# Fitting an antibody to an exposed loop of a phage head-tail joining protein

The site on this phage head-tail joining protein posed a problem of mixed chemistry. One loop interleaved hydrophobic side chains with aspartates, and the neighboring strands added small polar groups and backbone atoms available for hydrogen bonding. An antibody Fv had to cover the oily parts without stranding polar groups away from water.

Target sequence, possibly one domain of the protein: MLTINAPIFDIDGSEIIDDPDQSGLSQFGRRNSRVATLDGGASVNDFGYSDADRTLDIEWRPASRGQADNVARMVKAYSRLIVSCREGCFLGAPDQFTPGENTVHLRIFVERRLDQ

Starting Fv: VH: EVQLQESGPSLVKPSQTLSLTCSVTGDSITYLQWSWIRKFPGNKLEYMGYIFFGGGTTYHPSLKSRISITRDTSKNQYYLQLNSVTTEDTATYYCARIYQGYWGQGTSVTVSS VL: DIVLTQSPATLSVTPGDSVSLSCRASQSVGSSLHWYQQKSHESPRLLIKYATTLESGIPSRFSGSGSGTDFTLSINSVETEDFGMYFCQQSREEPATFGGGTKLEIK

Predicted structure:
């Protein structure tokens, strides 16, 4: 399970994604886990990581067209979004939003971690 | 139906820490965004901050040095701590699920010596 | 911070009157403006989201209009249960802010 959230008080500022694709999340989680155990709680940028290590790829099948439209709205409205998942809670800039026929993809360029 | 209930002291002395509890039923606090909002005398409302799925928090910039929002998922409760209170922190405090605008009943807190 | 100025501060009306409440933002908030009702000793209730969208369960006599800096909440044929405080709230820019409120009271 994963949520995509507005960075401020927004009444429609959250979407719940029950079954996101795990490949991008697991890969990001492994990279971030090494950073957290060595330095813990610091900004992702503080460790000199590459742009690929800061890239959080989220892919899922939207529960409705309304969910996909609301994520599109938040991507347009905000320079930053918050992603909360099992791996942690991350603040980052939306870099790419690609709606497909059956799935959508959101790429977040992570700036820092909020759950440490 | 989601329901939120605030609890805590109604009177706190200046310089002490205000501690409030929000008890949630009908929904899990592990999902969405859960906030604290306060209403001052004179009907001024102020968003204080909220906690996300995964335990991340965001705070109003003016409160960032003295506010803490935490949770206990086993009790389905989340908490407000406001350190070093003054009489200017006298307000009605609400917990709320930001999504769809569900608010608790509010609890009145007076900061006075 | 974005300042929201509500006018009038108090509006005295007779049930059956139609009224308009104003909210003005110090800078553009696009459509990211919401309206709440709060009655005495109750929690706020969301009425209108994103300037014009009526929240589920809210009577159709409530409506919202505007964008950018100037917004209006309209109540067509005020009923006795409508008396209380009305607040606008913006969600465009951190920190989220509320207007000072308009008190709707019986004449």
């Amino acid at each position: 399970m994963l949520t995509i959230n507005a960075p401020i008080f927004d009444i429609d500022g959250s979407e719940i994604i029950d079954d996101p694709d795990q490949s991008g999340l697991s890969q990001f989680g492994r990279r971030n886990s090494r950073v957290a155990t060595l330095d813990g709680g610091a900004s992702v940028n503080d460790f000199g990581y590459s742009d690929a290590d800061r890239t959080l790829d989220i892919e899922w099948r939207p529960a409705s067209r309304g969910q996909a439209d609301n994520v599109a709205r938040m991507v347009k409205a905000y320079s930053r979004l918050i992603v909360s998942c099992r791996e942690g809670c991350f603040l980052g800039a939306p870099d790419q939003f690609t709606p497909g026929e059956n799935t959508v993809h959101l790429r977040i360029f992570v700036e820092r971690r909020l759950d440490q | 139906e989601v329901q939120l209930q605030e609890s805590g002291p109604s009177l706190v002395k200046p310089s002490q820490t205000l501690s409030l509890t929000c008890s949630v039923t009908g929904d899990s606090i592990t999902y969405l965004q859960w906030s604290w909002i306060r209403k001052f005398p004179g009907n001024k409302l102020e968003y204080m901050g909220y906690i996300f799925f995964g335990g991340g928090t965001t705070y109003h910039p003016s409160l960032k040095s003295r506010i803490s929002i935490t949770r206990d998922t086993s009790k389905n409760q989340y908490y407000l701590q406001l350190n070093s209170v003054t009489t200017e922190d006298t307000a009605t405090y609400y917990c709320a699920r930001i999504y769809q605008g569900y608010w608790g009943q509010g609890t009145s807190v007076t900061v006075s010596s | 911070d974005i300042v929201l100025t509500q006018s009038p501060a108090t509006l005295s009306v007779t049930p059956g009157d139609s009224v308009s409440l104003s909210c003005r933002a110090s800078q553009s908030v696009g459509s990211s403006l919401h309206w709440y009702q709060q009655k005495s000793h109750e929690s706020p209730r969301l009425l209108i989201k994103y300037a014009t969208t009526l929240e589920s369960g809210i009577p159709s006599r409530f409506s919202g209009s505007g964008s950018g800096t100037d917004f209006t909440l309209s109540i067509n044929s005020v009923e006795t249960e409508d008396f209380g405080m009305y607040f606008c709230q913006q969600s465009r820019e951190e920190p989220a802010t509320f207007g000072g409120g308009t008190k709707l009271e019986i004449k």

Nothing was tested in the laboratory: all structures and effects on binding were computed. Antibody residues carry H: for the heavy chain or L: for the light chain and are numbered sequentially along each, not by an antibody scheme. Residues without a prefix belong to the target. Each step was compared with the parent, the best design up to that point.

In the starting model, the target loop from P7 to G13 lay between the two chains. F9 met H:I37, H:Y47, H:I98, L:Q89 and L:A96, while I11 rested against L:H34, L:L46 and L:K49. L:Y50 hydrogen-bonded to D10 and R73, and L:K49 formed a salt bridge with D12. To one side, CDR-H2 covered the strand residues N5, I82, S84, C85 and C89.

## CDR-H2 and the target's strands

Step 1 made H:F52Y + H:F53Y + H:T57V + H:Y99N, which together were predicted to strengthen binding. Both tyrosines kept the packing of the phenylalanines they replaced, and H:Y53 also reached T3. H:T57 had only grazed L114, whereas H:V57 formed a backbone-to-backbone hydrogen bond with it. In CDR-H3, H:N99 lay as loosely against the target loop as the tyrosine had. Elsewhere, L:R92 gained a hydrogen bond to the A77 backbone, and H:Q33 traded its hydrogen bond with S14 for packing. No single replacement could be credited, and all four were carried into the new parent.

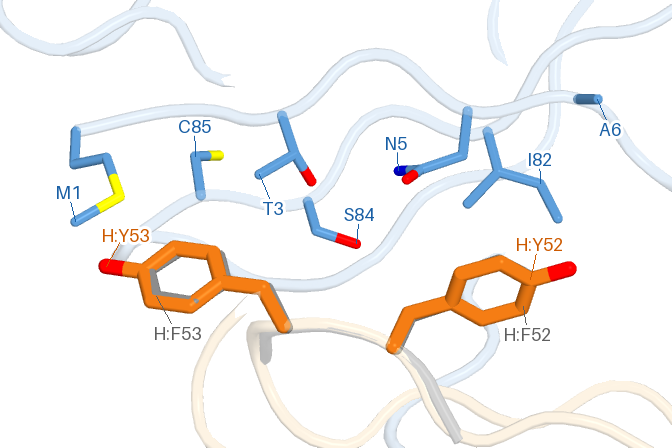
H:F53Y and H:F52Y beside M1, T3, N5, I82, S84 and C85, with old side chains gray, new ones orange and target residues blue. These views use one predicted model apiece and draw its polar contacts as dashes; some don't hold up in repeat predictions, and the text doesn't count them.

With H:G54F in step 2, predicted binding was much weaker. The glycine had sat lightly against C85 and D115. The new ring packed on C89 and L114, but farther away F9 lost its contact with H:I37 and its backbone hydrogen bond with H:Y50. Making room for a side chain here probably disturbed the fit of the whole antibody, so the parent was kept.

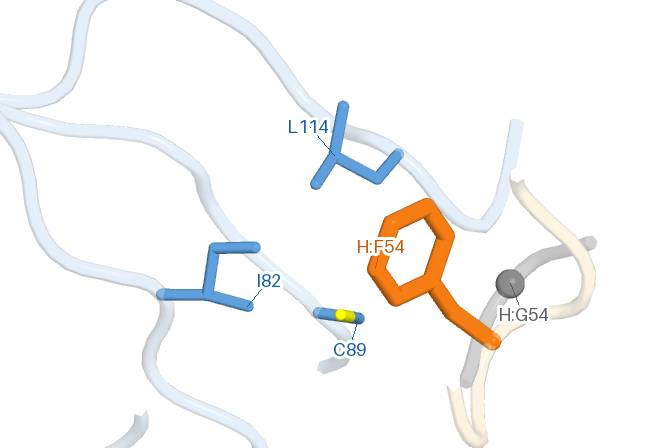
H:G54F near I82, C89 and L114, with the old binder laid onto the new pose.

Step 3, H:T58L, was predicted to strengthen binding greatly. The threonine had only skimmed P7, I82 and L114, while leucine packed against P7. A longer, nonpolar side chain plausibly suited the hydrocarbon face of that proline. The wider interface also tightened: H:Y52 gained a hydrogen bond to the A6 backbone, L:Y50 gained one to the D12 backbone, and H:W103 reached F9. This design became the parent.

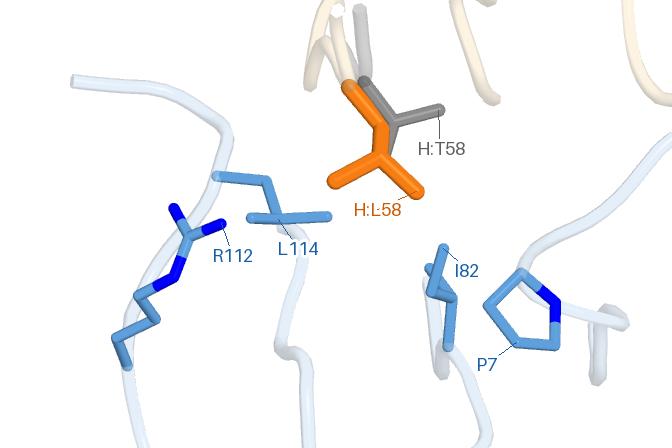
H:T58L with P7, I82, R112 and L114.

## CDR-L3 and the heavy-chain loops

In step 4, L:S91R left predicted binding far weaker. This CDR-L3 serine had packed on D10 and hydrogen-bonded to Y78 through its own backbone. The arginine variant could not be placed reliably on the target. Although a positive charge near an aspartate looks attractive, the position may have been too cramped for so long a side chain.

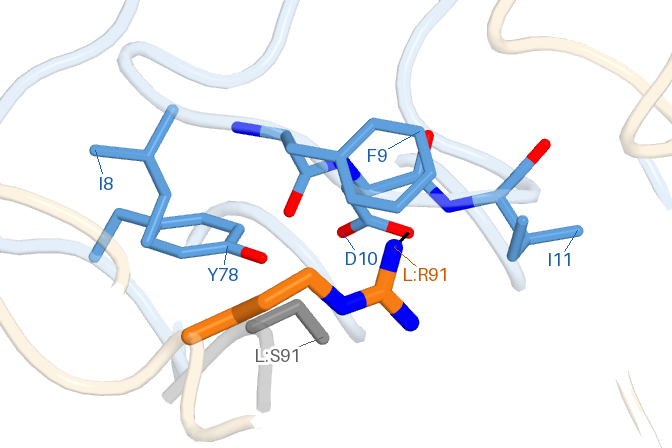
L:S91R near I8, F9, D10, I11 and Y78.

Step 5 combined H:Q33I + L:K49N + L:S91I + L:E94M and was predicted to weaken binding severely. In the parent, H:Q33 had lain loosely along the target loop, L:K49 had paired with D12, L:S91 had touched D10, and L:E94 had packed on I8. No trustworthy arrangement of the complex emerged for the variant. Removing the lysine's charge and putting hydrocarbon at three polar positions could each have contributed, but the effects were inseparable.

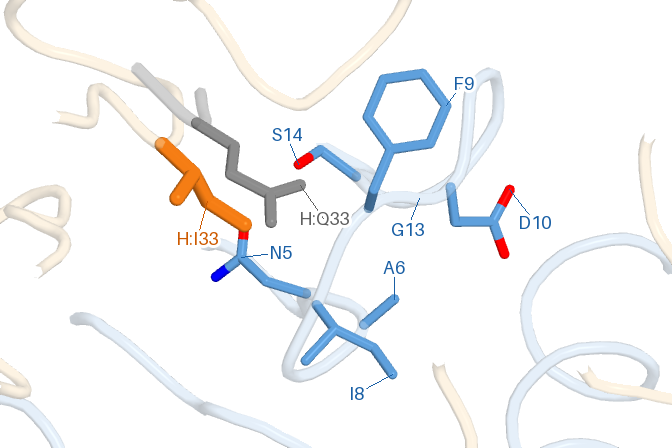
H:Q33I with N5, A6, I8, F9, D10, G13 and S14.

For step 6, H:Y53H + H:Q100K + L:E93D + L:A96V, predicted binding was much weaker. Histidine kept T3 and S84 but gave up the tyrosine's packing on M1 and C85. H:K100 held no stable contact, whereas the glutamine's backbone had bonded to that of I11. L:D93 stayed marginal to I8, like the glutamate, and L:V96 packed on F9 where alanine had met I8. F9 also lost H:W103 and its backbone hydrogen bond with L:Q89. With several regions loosened, no one replacement could be blamed.

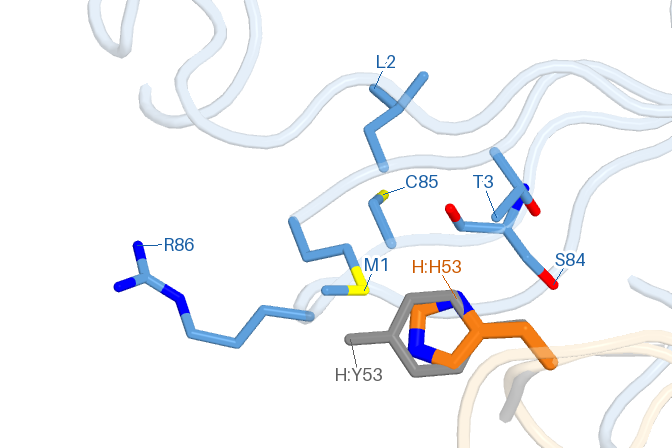
H:Y53H beside M1, L2, T3, S84, C85 and R86.

## The tip of CDR-H2 and the floor beneath F9

H:G56S, in step 7, was predicted to weaken binding sharply. Serine packed on C89 and D115, which glycine had merely brushed. However, the hydrogen bonds from H:V57 to L114, H:Y52 to A6 and L:Y50 to D12 disappeared. Glycine can adopt backbone angles that are costly for other residues, and this turn may have depended on that freedom.

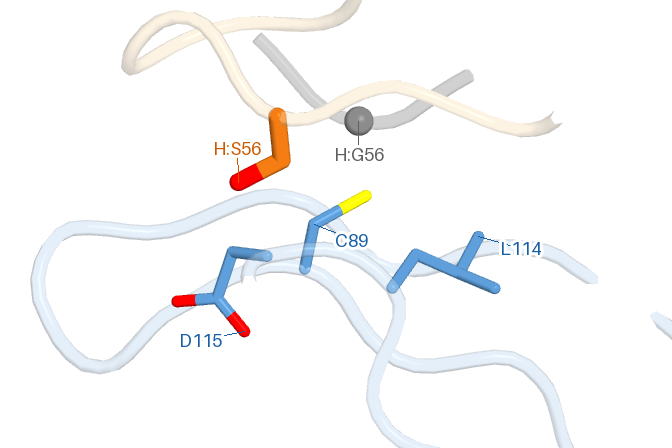
H:G56S near C89, L114 and D115.

Step 8 tried H:I98L, and predicted binding was weaker. At the base of CDR-H3, isoleucine had packed on both F9 and D10, while leucine retained only F9. The two are isomers, so shape was the likely issue: leucine branches one carbon farther from the backbone.

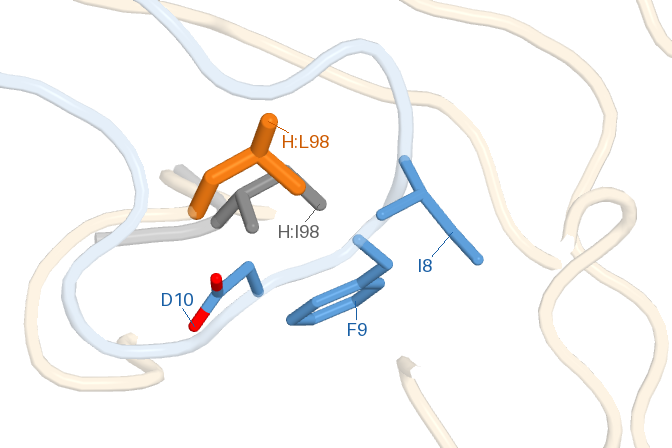
H:I98L with I8, F9 and D10.

In step 9, H:Y53L brought a large drop in predicted binding. Leucine kept T3 and S84, including the backbone hydrogen bond, and picked up L2, but it lost M1 and C85. A broad, flat ring apparently spanned this patch better than a branched aliphatic group did.

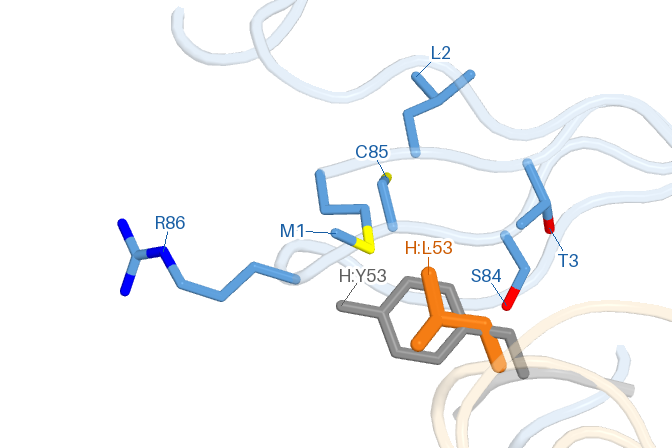
H:Y53L beside M1, L2, T3, S84, C85 and R86.

Step 10 introduced H:L32M + H:Y53N + H:V57A + L:H34T, a set predicted to weaken binding greatly. H:M32 loosened the leucine's packing on I16, L:T34 loosened the histidine's on I11, and H:A57 lost the backbone bond to L114. H:N53 hydrogen-bonded to T3 and S84 but no longer covered M1 or C85. F9 also slipped from H:I37, H:W103 and L:Q89. The new hydrogen bonds seemingly could not repay such widespread losses, and the parent from step 3 remained.

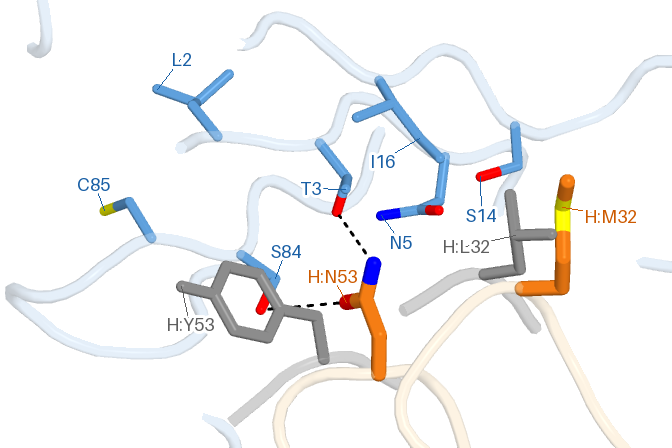
H:Y53N and H:L32M with L2, T3, N5, S14, I16, S84 and C85.

## The two CDR3 loops around P7 to D10

With H:I98T in step 11, predicted binding was stronger. Threonine packed on both F9 and D10, as isoleucine had. F9 lost its packing with L:Q89 but gained H:S35 and H:A96, and H:N99 formed a hydrogen bond to the G13 backbone. Like isoleucine and unlike leucine, threonine branches at its first side-chain carbon. It may have preserved that useful shape while being smaller and more polar beside D10. The replacement was carried into a new parent.

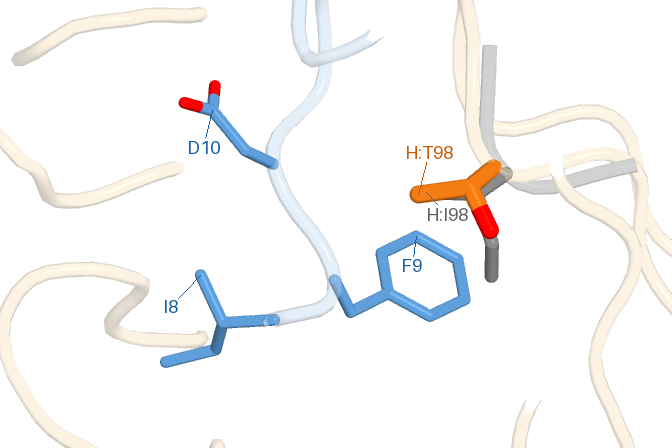
H:I98T with I8, F9 and D10.

Step 12, L:E94M, was predicted to weaken binding substantially. Methionine packed on P7 and I8 just as glutamate had, so the local contacts did not explain the result. Farther off, the recently gained contacts of H:A96 with F9 and H:N99 with G13 were lost.

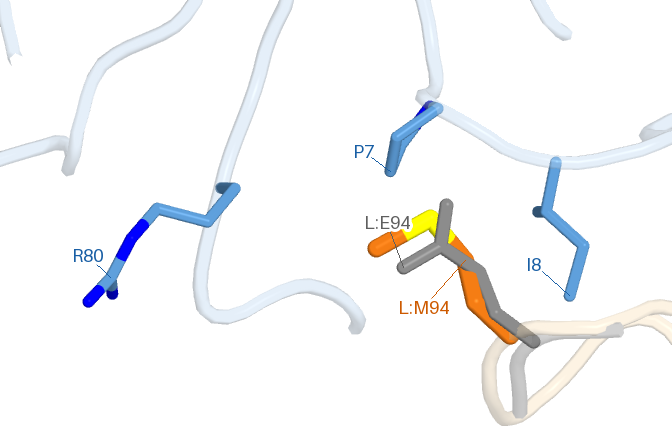
L:E94M near P7, I8 and R80.

## Heavy-chain loops along the rim

After H:G54D in step 13, predicted binding was far weaker. The glycine had been just within reach of D115, and the aspartate variant yielded no dependable bound structure. Repulsion between the two acids was possible, but uncharged phenylalanine had also fared badly here. A need for glycine's small size or flexibility would account for both.

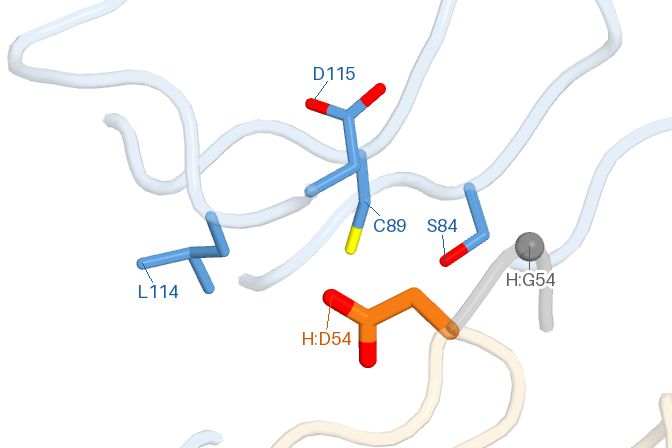
H:G54D near S84, C89, L114 and D115.

Step 14 applied H:Q33E + H:V57T + H:N99P + H:Q100G, which were jointly predicted to weaken binding. H:E33 lacked the glutamine's hydrogen bond to the I8 backbone, as expected of a carboxylate that cannot donate one. H:P99 packed on D12 and S14 but lost the asparagine's bonds to the G13 and S14 backbone. H:T57 and H:G100 kept their backbone bonds to L114 and I11, so those bonds did not require the parent's side chains. Lost hydrogen-bond donors were a plausible cause, though none was isolated.

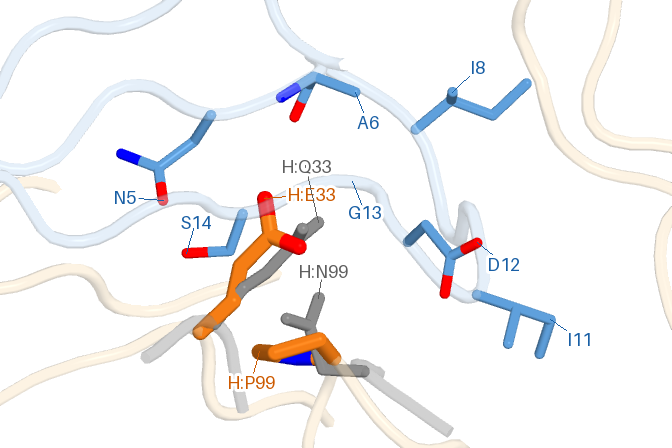
H:N99P and H:Q33E with N5, A6, I8, I11, D12, G13 and S14.

The H:Y53F reversion in step 15 left predicted binding essentially unchanged. Phenylalanine lost the contact with C85 but kept M1, T3 and S84, along with the backbone hydrogen bond. Both rings reached M1, which leucine, histidine and asparagine had not. The six-membered ring therefore seemed to matter more than the hydroxyl. The parent kept its tyrosine.

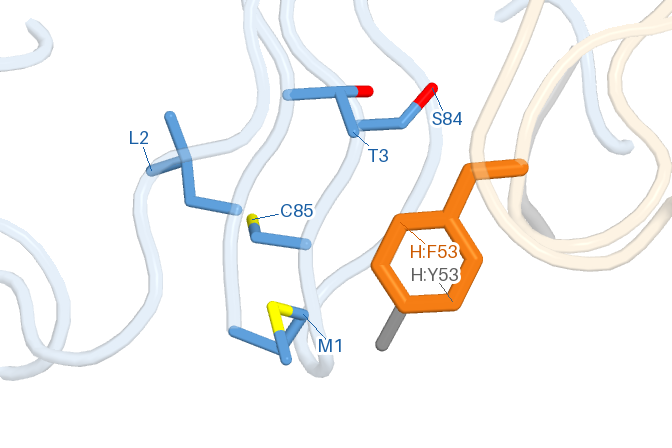
H:Y53F beside M1, L2, T3, S84 and C85.

## The light chain beside F9 to D12

In step 16, L:Q89R was predicted to weaken binding drastically. The glutamine, deep in CDR-L3, had hydrogen-bonded to the F9 backbone. With arginine, the position of the antibody became uncertain. A long, charged side chain was probably hard to accommodate where the two chains enclosed F9.

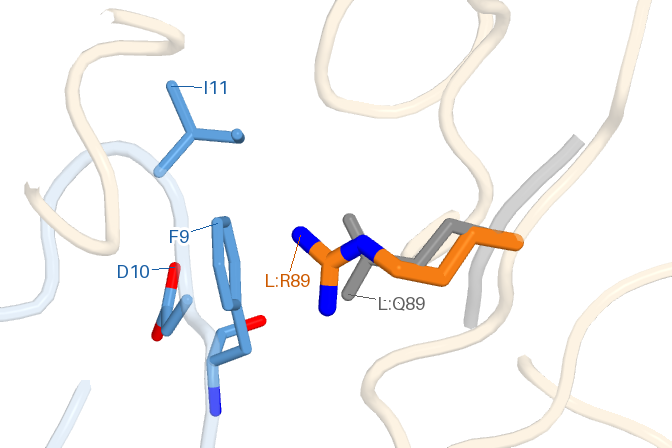
L:Q89R near F9, D10 and I11, with the variant laid onto the earlier design's pose.

Step 17 made H:Y31K + H:G56S + L:Y50M + L:R92S, and predicted binding was much weaker. In the parent, H:Y31 had covered M1 and I16, H:G56 had lain near L114, and L:R92 had bonded to the A77 backbone. L:Y50 had hydrogen-bonded to D10, R73 and the D12 backbone, a role methionine could hardly fill. The variant gave no reliable complex to inspect. Since H:G56S had been harmful alone, the cost of the other replacements remained unknown.

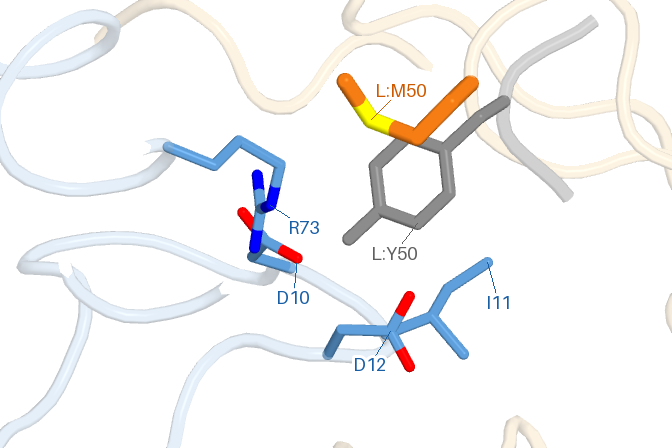
L:Y50M with D10, I11, D12 and R73.

## The whole interface

The best design was the parent from step 11, carrying H:F52Y + H:F53Y + H:T57V + H:T58L + H:I98T + H:Y99N and the original light chain. Its interface was modelled with confidence, and its predicted binding was far stronger than at the start.

Final Fv: VH: EVQLQESGPSLVKPSQTLSLTCSVTGDSITYLQWSWIRKFPGNKLEYMGYIYYGGGVLYHPSLKSRISITRDTSKNQYYLQLNSVTTEDTATYYCARTNQGYWGQGTSVTVSS VL: DIVLTQSPATLSVTPGDSVSLSCRASQSVGSSLHWYQQKSHESPRLLIKYATTLESGIPSRFSGSGSGTDFTLSINSVETEDFGMYFCQQSREEPATFGGGTKLEIK

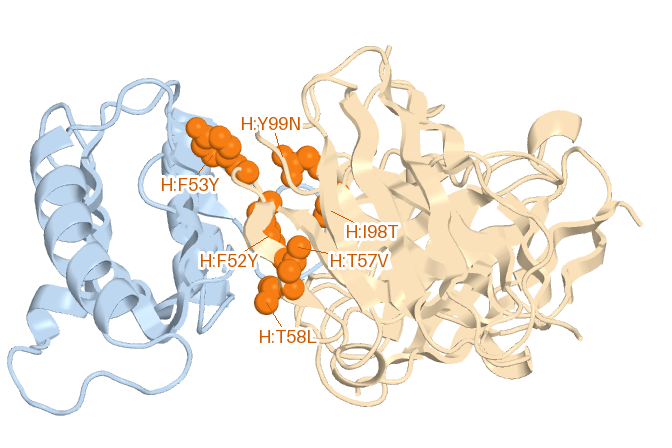
The whole final complex, with the target pale blue, the binder pale orange and side chains that differ from the start as orange spheres.

For this target, the predictions favored enclosing F9 between the chains, with H:I37, H:Y50 and H:W103 around it and a compact, branched threonine at H:98. They favored leucine at H:58 against P7, and tyrosine or phenylalanine at H:53 across M1, T3 and S84. The best model also held the loop's backbone through H:Q33, H:Y52, H:N99, H:Q100 and L:Q89, covered I11 with L:H34 and L:L46, and met the aspartates with L:K49 and L:Y50. Most of those positions were not varied alone, so their individual worth was less certain.

The predictions argued against replacing the glycines at H:54 and H:56, putting arginine at L:89 or L:91, using leucine at H:53 or H:98, and exchanging L:E94 for methionine. Added packing was favored where the surrounding backbone hydrogen bonds survived, and disfavored where it came at their expense.